# Side-chain swaps in a minibinder against corrinoid adenosyltransferase

The starting design was a 65-residue helical minibinder, modelled against a largely helical site on corrinoid adenosyltransferase from Mycoplasmatota.

Target: MKKNPLKTALVGGETTKTDERINFFGTVDELSCFVMELTHHLKDDKTIQTLKTVVNTLSKIMGKVAGANVDFGESQVNEILALIEKEKAQTIPEKGFVTPGITLLGAKTHIVRAITRRAELAYAQVFAKYQGDELIFSYLNKLSSYFYYLALKFDQQN

Starting binder: QFAFAFLLFLFRNGFIELVFQYMDLIKKLSPEQVKQADKDAQELAKEYTADEIMEILKKKFADNQ

This is the structural model for those sequences.
Amino acid sequence: MKKNPLKTALVGGETTKTDERINFFGTVDELSCFVMELTHHLKDDKTIQTLKTVVNTLSKIMGKVAGANVDFGESQVNEILALIEKEKAQTIPEKGFVTPGITLLGAKTHIVRAITRRAELAYAQVFAKYQGDELIFSYLNKLSSYFYYLALKFDQQN
Amino acid sequence: QFAFAFLLFLFRNGFIELVFQYMDLIKKLSPEQVKQADKDAQELAKEYTADEIMEILKKKFADNQ
């Protein structure tokens, strides 16, 4: 049962439906949903738990953009950097441009990587208007790198 | 368990004016109060509408002038 607010338009401003923060919430919601979908295709409990932690961090980022004081900062960026190195160590370096997803898991993970890139770009709009947090930029950028190596690993281990 | 579940709920259901009202509320709260507001909203969602939950939360945390 839906009560309304979407039908109310503000004359002279787009502070409701087109707000950069609302757009960013949509990209984070989409990203989080696809990350959770990915977990349902995995059997490795450690990777599943890692992805659930990523989703939790994304919700903290959403809360911070909403104005809440949250426990998000350098520790989360350092954590994703460590995860990148862990996944990278399990891959054989590819020469040239890598074709996205030659396996089902690789392809699904590349979709998540691409959506992460769109979330980063949506955050750039928030940052430009509201003087955001450079650590959110760093986290989203490194998160896309993490998914790149995760996808590469999935393509190489089949 | 999912942090900021009420914010996400408001957004997913298209209650955009309530999203902004909730953002205004949580800006004024301590980290502990934000966690409590989210927990309260999740429990209240079993019986109350989004508008009712927002009014309850505003009254409970009204001390933040």

The binder's opening loop lay along the target from Val55 to Val70. Helix 1 covered target Phe25, Asp29 and Met62, helix 2 reached from target Thr16 across to Ala68, and helix 3 met the target loop at Ala68 and Asn69. All structures and outcomes here were predicted by computer, and none came from an experiment.

## Phenylalanine 4 to tryptophan

Binder Phe4, in the opening loop, rested against target Lys60, Gly63, Ala68 and Val70. Swapping it for tryptophan weakened predicted binding relative to the start. No reliable pose emerged, perhaps because the double ring outgrew the space over target Gly63.

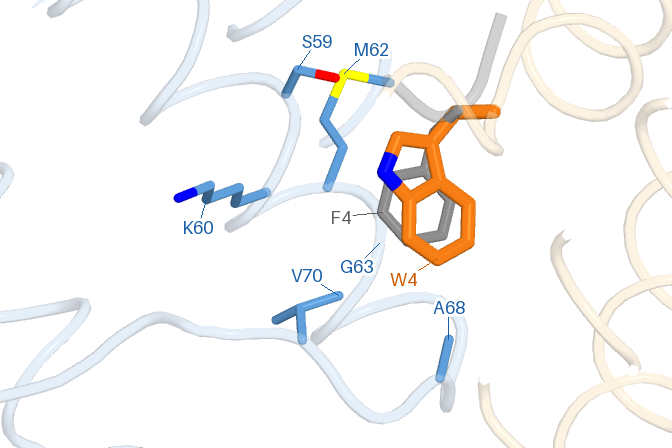
Phenylalanine 4 to tryptophan, with the old side chain gray, the new one orange, and target residues, including Lys60, Gly63 and Val70, blue. Here and below, any dashes link polar atoms that lie close in one sampled model; the text follows the consensus of the predictions, so the two can differ.

## Alanine 3 to aspartate and lysine 27 to methionine

Binder Ala3 hydrogen-bonded through its backbone to target Ser59, while Lys27 in helix 2 touched target Gly67. With both swapped, predicted binding was much weaker. The binder's placement became uncertain, and neither swap could be blamed alone.

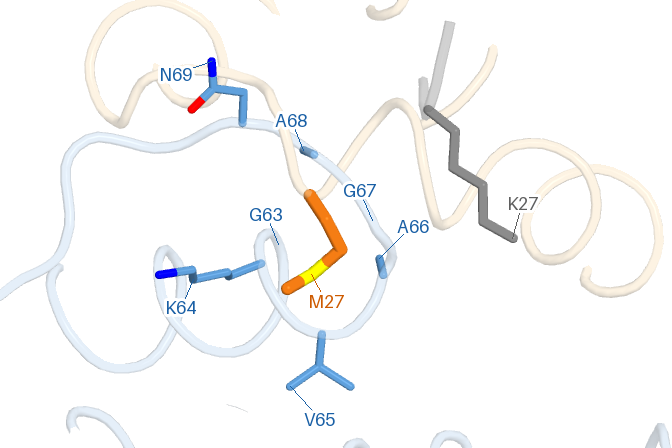
Lysine 27 to methionine near target Gly67, overlaid on the earlier pose.

## Leucine 8 to proline

In helix 1, binder Leu8 contacted target Asp29 and Met62. Proline here gave weaker predicted binding and no dependable pose. It lacks the backbone hydrogen that helical bonding requires, so it may have distorted the helix.

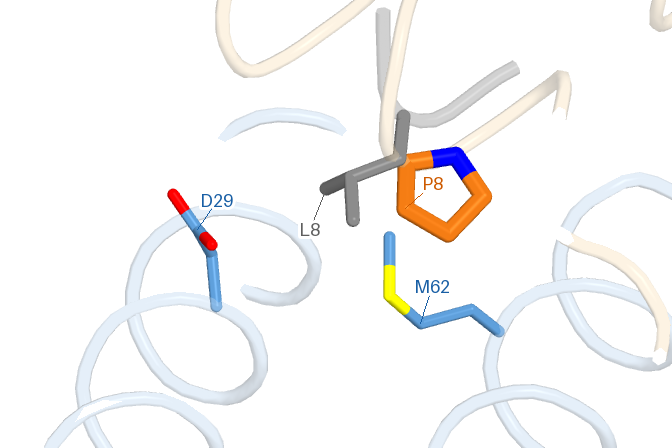
Leucine 8 to proline beside target Asp29 and Met62.

## Isoleucine 16 to leucine

Binder Ile16 in helix 2 sat against target Thr16 and Ile22. Predicted binding weakened with leucine, and the pose was unresolved. The two side chains differ only in branching, suggesting that shape mattered here as well as hydrophobicity.

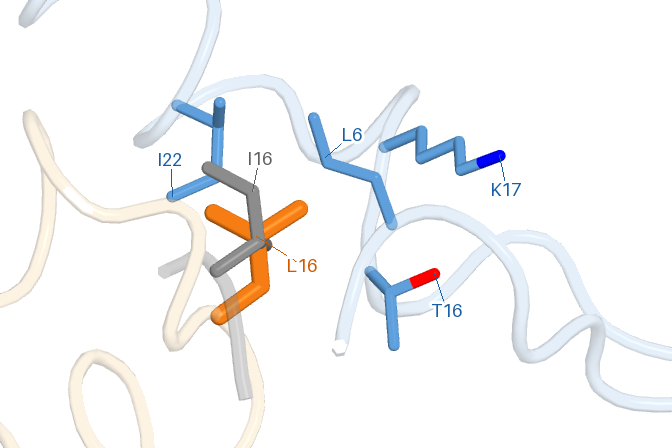
Isoleucine 16 to leucine near target Thr16 and Ile22, overlaid on the earlier pose.

## Asparagine 13 to phenylalanine and lysine 27 to isoleucine

Binder Asn13 in helix 1 had no lasting target contact, and Lys27 lay against target Gly67. Making both hydrophobic left predicted binding far weaker, with no trustworthy pose. Both variants lacking Lys27 had thus fared poorly, but each carried a second swap that could have been responsible.

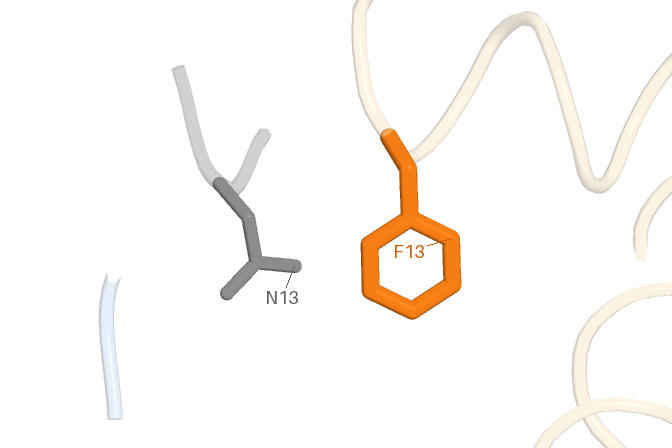
Asparagine 13 to phenylalanine, overlaid on the earlier pose, with no target residue near enough to draw.

## Glycine 14 to alanine

Binder Gly14, in the loop between helices 1 and 2, only grazed target Leu6. The alanine variant was predicted to bind more weakly and could not be placed reliably. So faint a contact explained little, but the turn may have needed backbone angles that glycine adopts more easily.

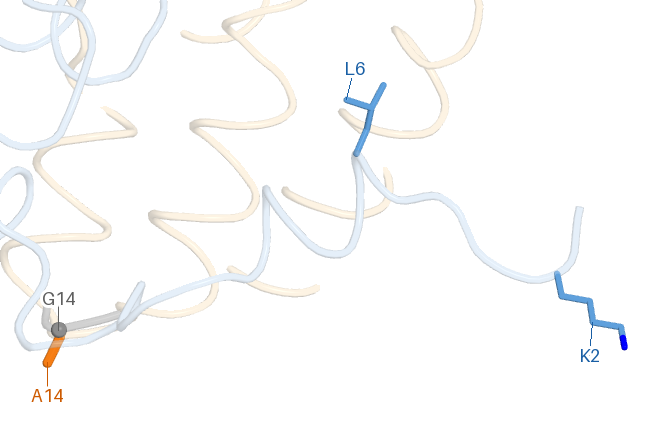
Glycine 14 to alanine near target Lys2 and Leu6.

## Phenylalanine 4 to tyrosine

This swap added a hydroxyl to binder Phe4, the ring lying among target Lys60, Gly63, Ala68 and Val70. Predicted binding was weaker and the pose uncertain. As with tryptophan, a larger, more polar ring probably suited this patch poorly.

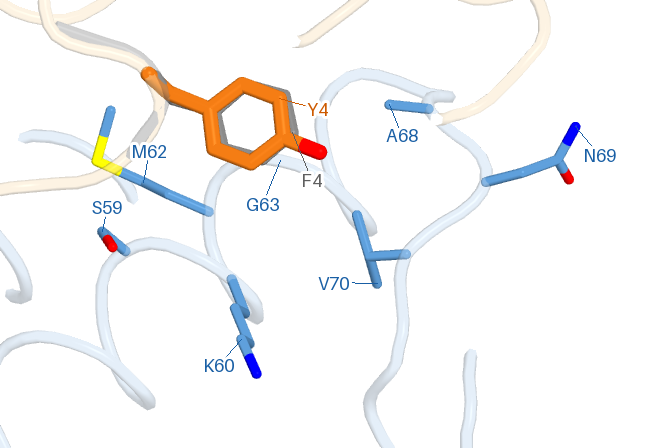
Phenylalanine 4 to tyrosine among target Lys60, Gly63, Ala68 and Val70.

## Leucine 8 to lysine

Lysine replaced binder Leu8, which had touched target Asp29 and Met62. Predicted binding was stronger, and this variant became the running best.

Lys8 kept the contact with target Met62 and hydrogen-bonded to target Ser59. Its carbon chain probably stood in for leucine while its amine added a polar interaction. Nearby, binder Phe11 traded target Gly26 for Asp29 and Met62, binder Val19 gained target Ile22, and binder Phe2 left target Val55.

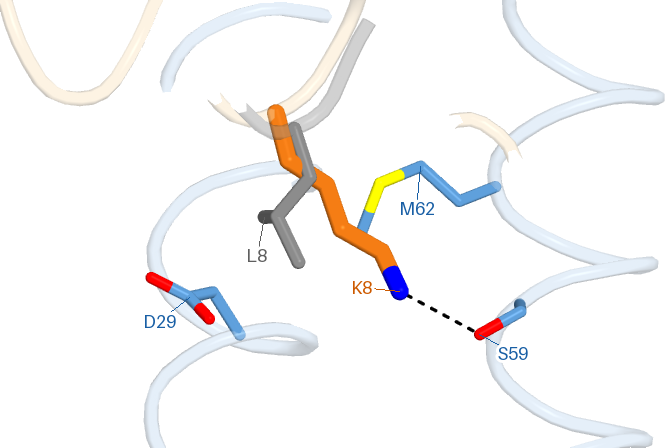
Leucine 8 to lysine beside target Asp29, Ser59 and Met62.

## Phenylalanine 11 to glutamate

Binder Phe11 in helix 1 now lay against target Phe25, Asp29 and Met62. Glutamate made predicted binding much weaker, leaving no credible pose. It likely put a negative charge on a mostly nonpolar surface, next to the target's already negative Asp29.

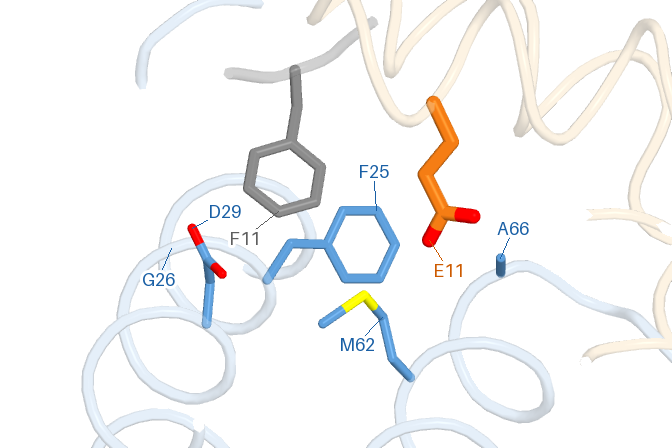
Phenylalanine 11 to glutamate near target Phe25, Asp29 and Met62, overlaid on the earlier pose.

## Arginine 12 to glutamine

From helix 1, binder Arg12 formed a salt bridge with target Asp29. With glutamine, predicted binding was weaker. Gln12 still touched that aspartate and hydrogen-bonded to it, and binder Phe2 and Phe11 even gained contacts, so the missing charge pairing was the likely cost.

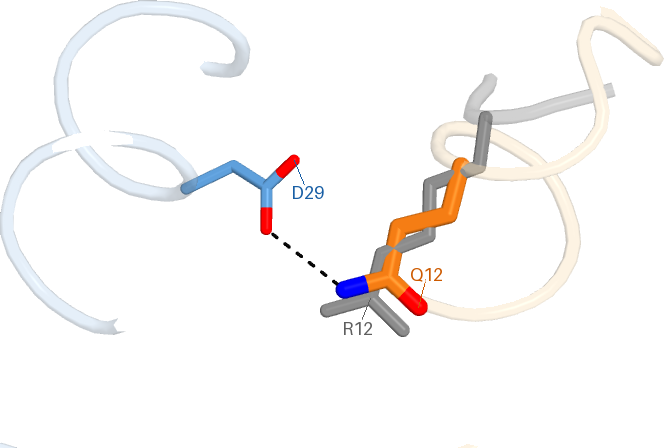
Arginine 12 to glutamine opposite target Asp29.

## Isoleucine 26 to arginine

Binder Ile26 in helix 2 leaned on target Ala68. Arginine there weakened predicted binding sharply, and no clear pose was found. A long, charged side chain was probably hard to accommodate against that small nonpolar partner.

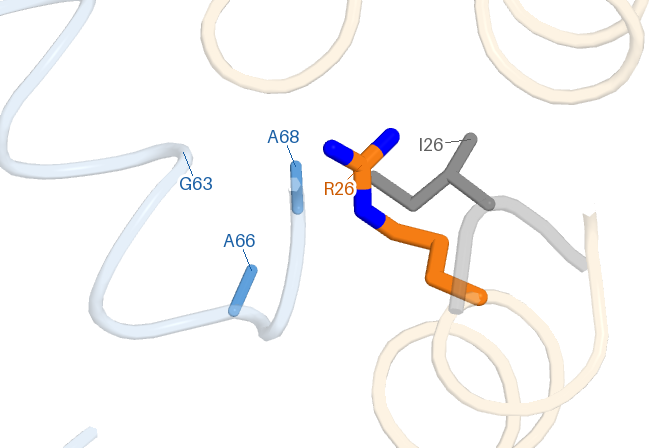
Isoleucine 26 to arginine near target Gly63, Ala66 and Ala68.

## Alanine 3 to proline

In the running best, binder Ala3 only brushed target Ser59. Proline strengthened predicted binding and was carried forward with Lys8.

Pro3 nestled against target Asn56 and Ser59, and binder Phe2 gained target Met36, Val55 and Asn56, although binder Phe11 and Val19 lost their recently added contacts. Proline restricts the backbone, which may have held this loop in a shape that fitted the target helix.

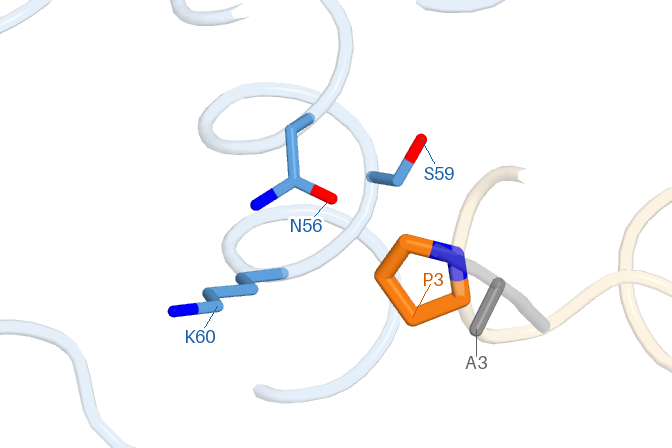
Alanine 3 to proline beside target Asn56, Ser59 and Lys60.

## Phenylalanine 15 to tyrosine and aspartate 51 to asparagine

Neither binder Phe15, in a loop, nor Asp51, in helix 4, touched the target consistently. Swapping both left predicted binding essentially unchanged, so the running best stood. The new residues formed no stable contacts either, which probably explained the indifference.

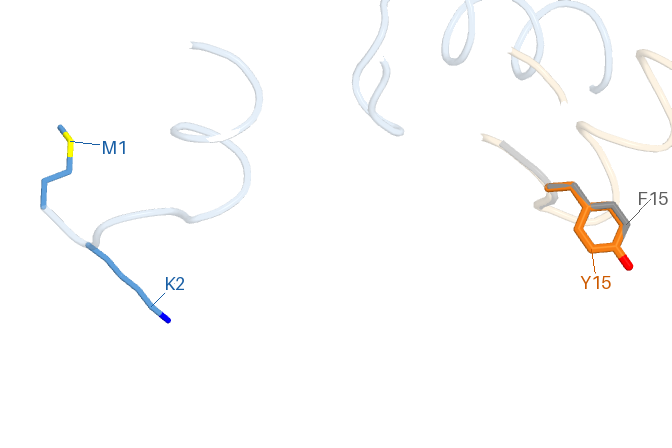
Phenylalanine 15 to tyrosine with target Met1 and Lys2.

## Phenylalanine 4 to alanine and lysine 8 to isoleucine

Binder Phe4 occupied the patch around target Gly63, while Lys8 engaged target Ser59 and Met62. Predicted binding was far weaker after this double swap.

Ala4 merely skimmed target Ser59, and Ile8 kept target Met62 but lost the hydrogen bond. The binder shifted, its Phe2 sliding to target Ser59 and Lys60. Losing the ring and losing the amine may both have contributed.

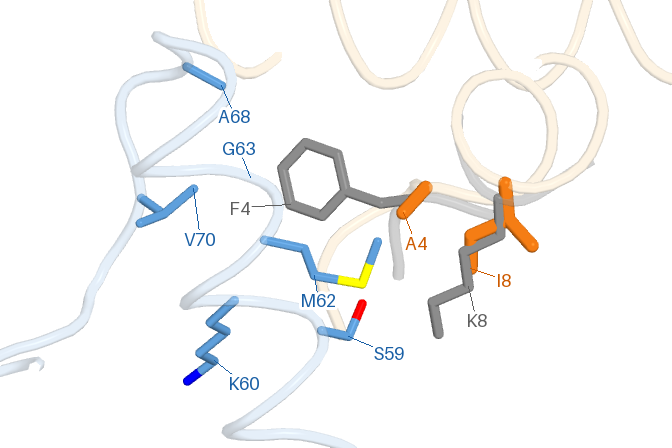
Phenylalanine 4 to alanine and lysine 8 to isoleucine near target Ser59, Met62 and Gly63.

## Phenylalanine 11 to leucine and isoleucine 26 to valine

At this stage binder Phe11 touched target Ile22, Phe25 and Gly26, and binder Ile26 touched target Ala68. Shrinking both gave stronger predicted binding, and both swaps joined the running best.

Leu11 contacted only target Phe25, and Val26 retained target Ala68. Binder Val19 regained target Ile22, while binder Lys27 came near the similarly charged target Arg21. Smaller nonpolar side chains may have let the helices settle better, though neither swap was tested alone.

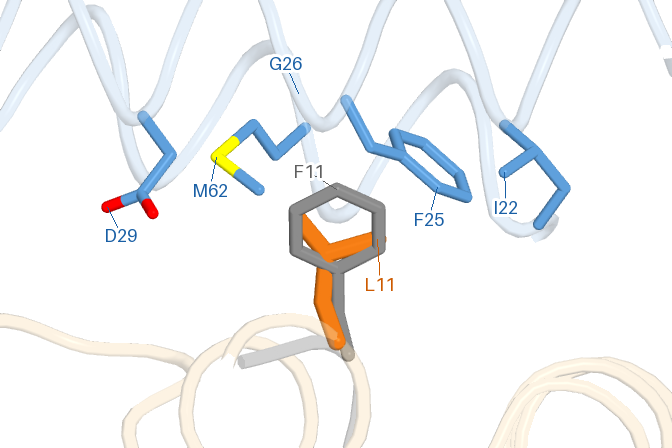
Phenylalanine 11 to leucine beside target Ile22, Phe25 and Gly26.

## Leucine 11 to arginine and arginine 12 to histidine

Binder Leu11 rested on target Phe25, and Arg12 paired with target Asp29. The variant replacing both was predicted to bind much more weakly.

Arg11 took over the salt bridge and touched target Phe25 and Gly26, while His12 had no consistent partner. Binder Lys8 and Ile16 also lost some packing. Relocating the charge apparently could not replace the earlier arrangement, though the two swaps' effects were inseparable.

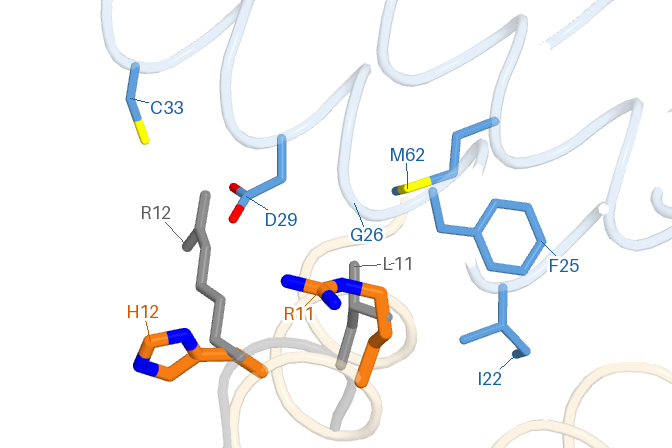
Leucine 11 to arginine and arginine 12 to histidine near target Phe25, Gly26 and Asp29.

## Proline 31 to asparagine

Binder Pro31 in helix 3 met target Asn69. Asparagine brought much weaker predicted binding, even though it kept that contact and added a hydrogen bond to target Asp71. The contacts did not explain this, but proline may have helped set the helix's position.

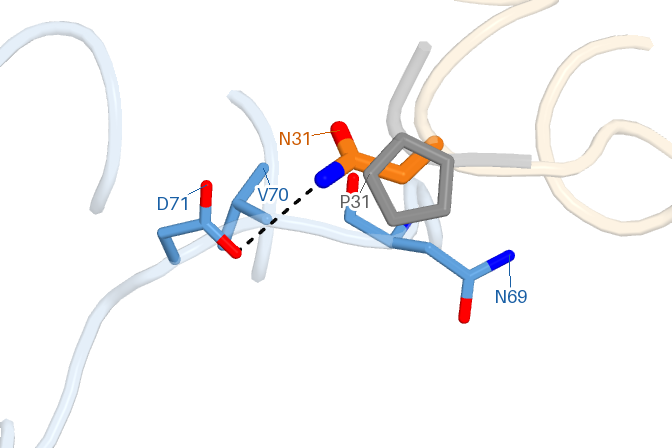
Proline 31 to asparagine beside target Asn69, Val70 and Asp71.

## Methionine 23 to proline and valine 26 to proline

In helix 2, binder Met23 contacted target Arg21, Phe25 and Ala66, and binder Val26 contacted target Ala68. With prolines at both, predicted binding was far weaker and the pose undetermined. Two prolines so close together probably disrupted the helix.

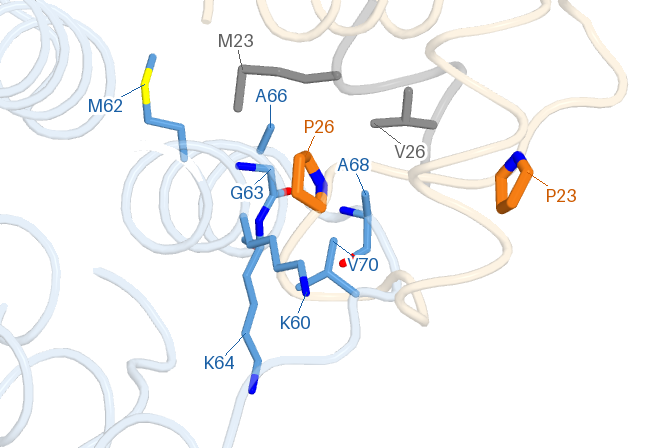
Methionine 23 and valine 26 to proline near target Ala66 and Ala68, overlaid on the earlier pose.

## The resulting design and what the predictions favored

The best design combined alanine 3 to proline, leucine 8 to lysine, phenylalanine 11 to leucine and isoleucine 26 to valine. Its predicted binding was much stronger than the start's, and its interface was modelled with confidence.

Final binder: QFPFAFLKFLLRNGFIELVFQYMDLVKKLSPEQVKQADKDAQELAKEYTADEIMEILKKKFADNQ

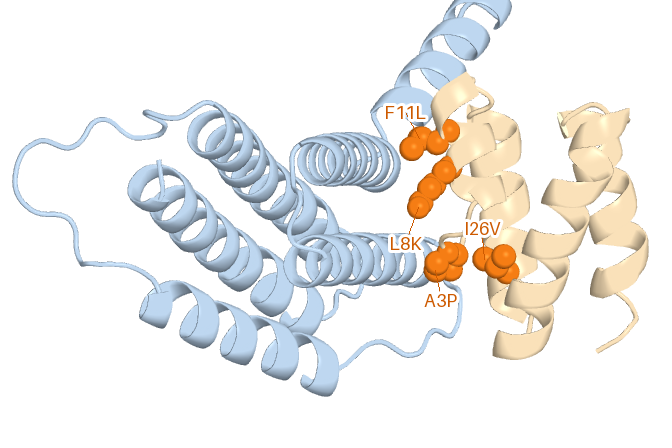
The whole final complex, with the target pale blue, the binder pale orange and the changed side chains as orange spheres.

In the binder's opening loop, the predictions favored proline at 3 against target Asn56 and Ser59, and phenylalanine at 4 over target Gly63. In helix 1, they favored lysine at 8 spanning target Ser59 and Met62, a nonpolar residue at 11 on target Phe25, and arginine at 12 paired with target Asp29. Helix 2 supplied a hydrophobic face through Ile16, Val19, Phe20, Met23 and Val26, with the smaller residues at 11 and 26 supported only as a pair. Binder Gly14 and Pro31 were best retained.

The predictions disfavored larger rings at binder position 4, charge at 11 or 26, loss of the positive charge at 12, and new prolines within helices 1 and 2. An added hydrogen bond did not by itself ensure stronger predicted binding.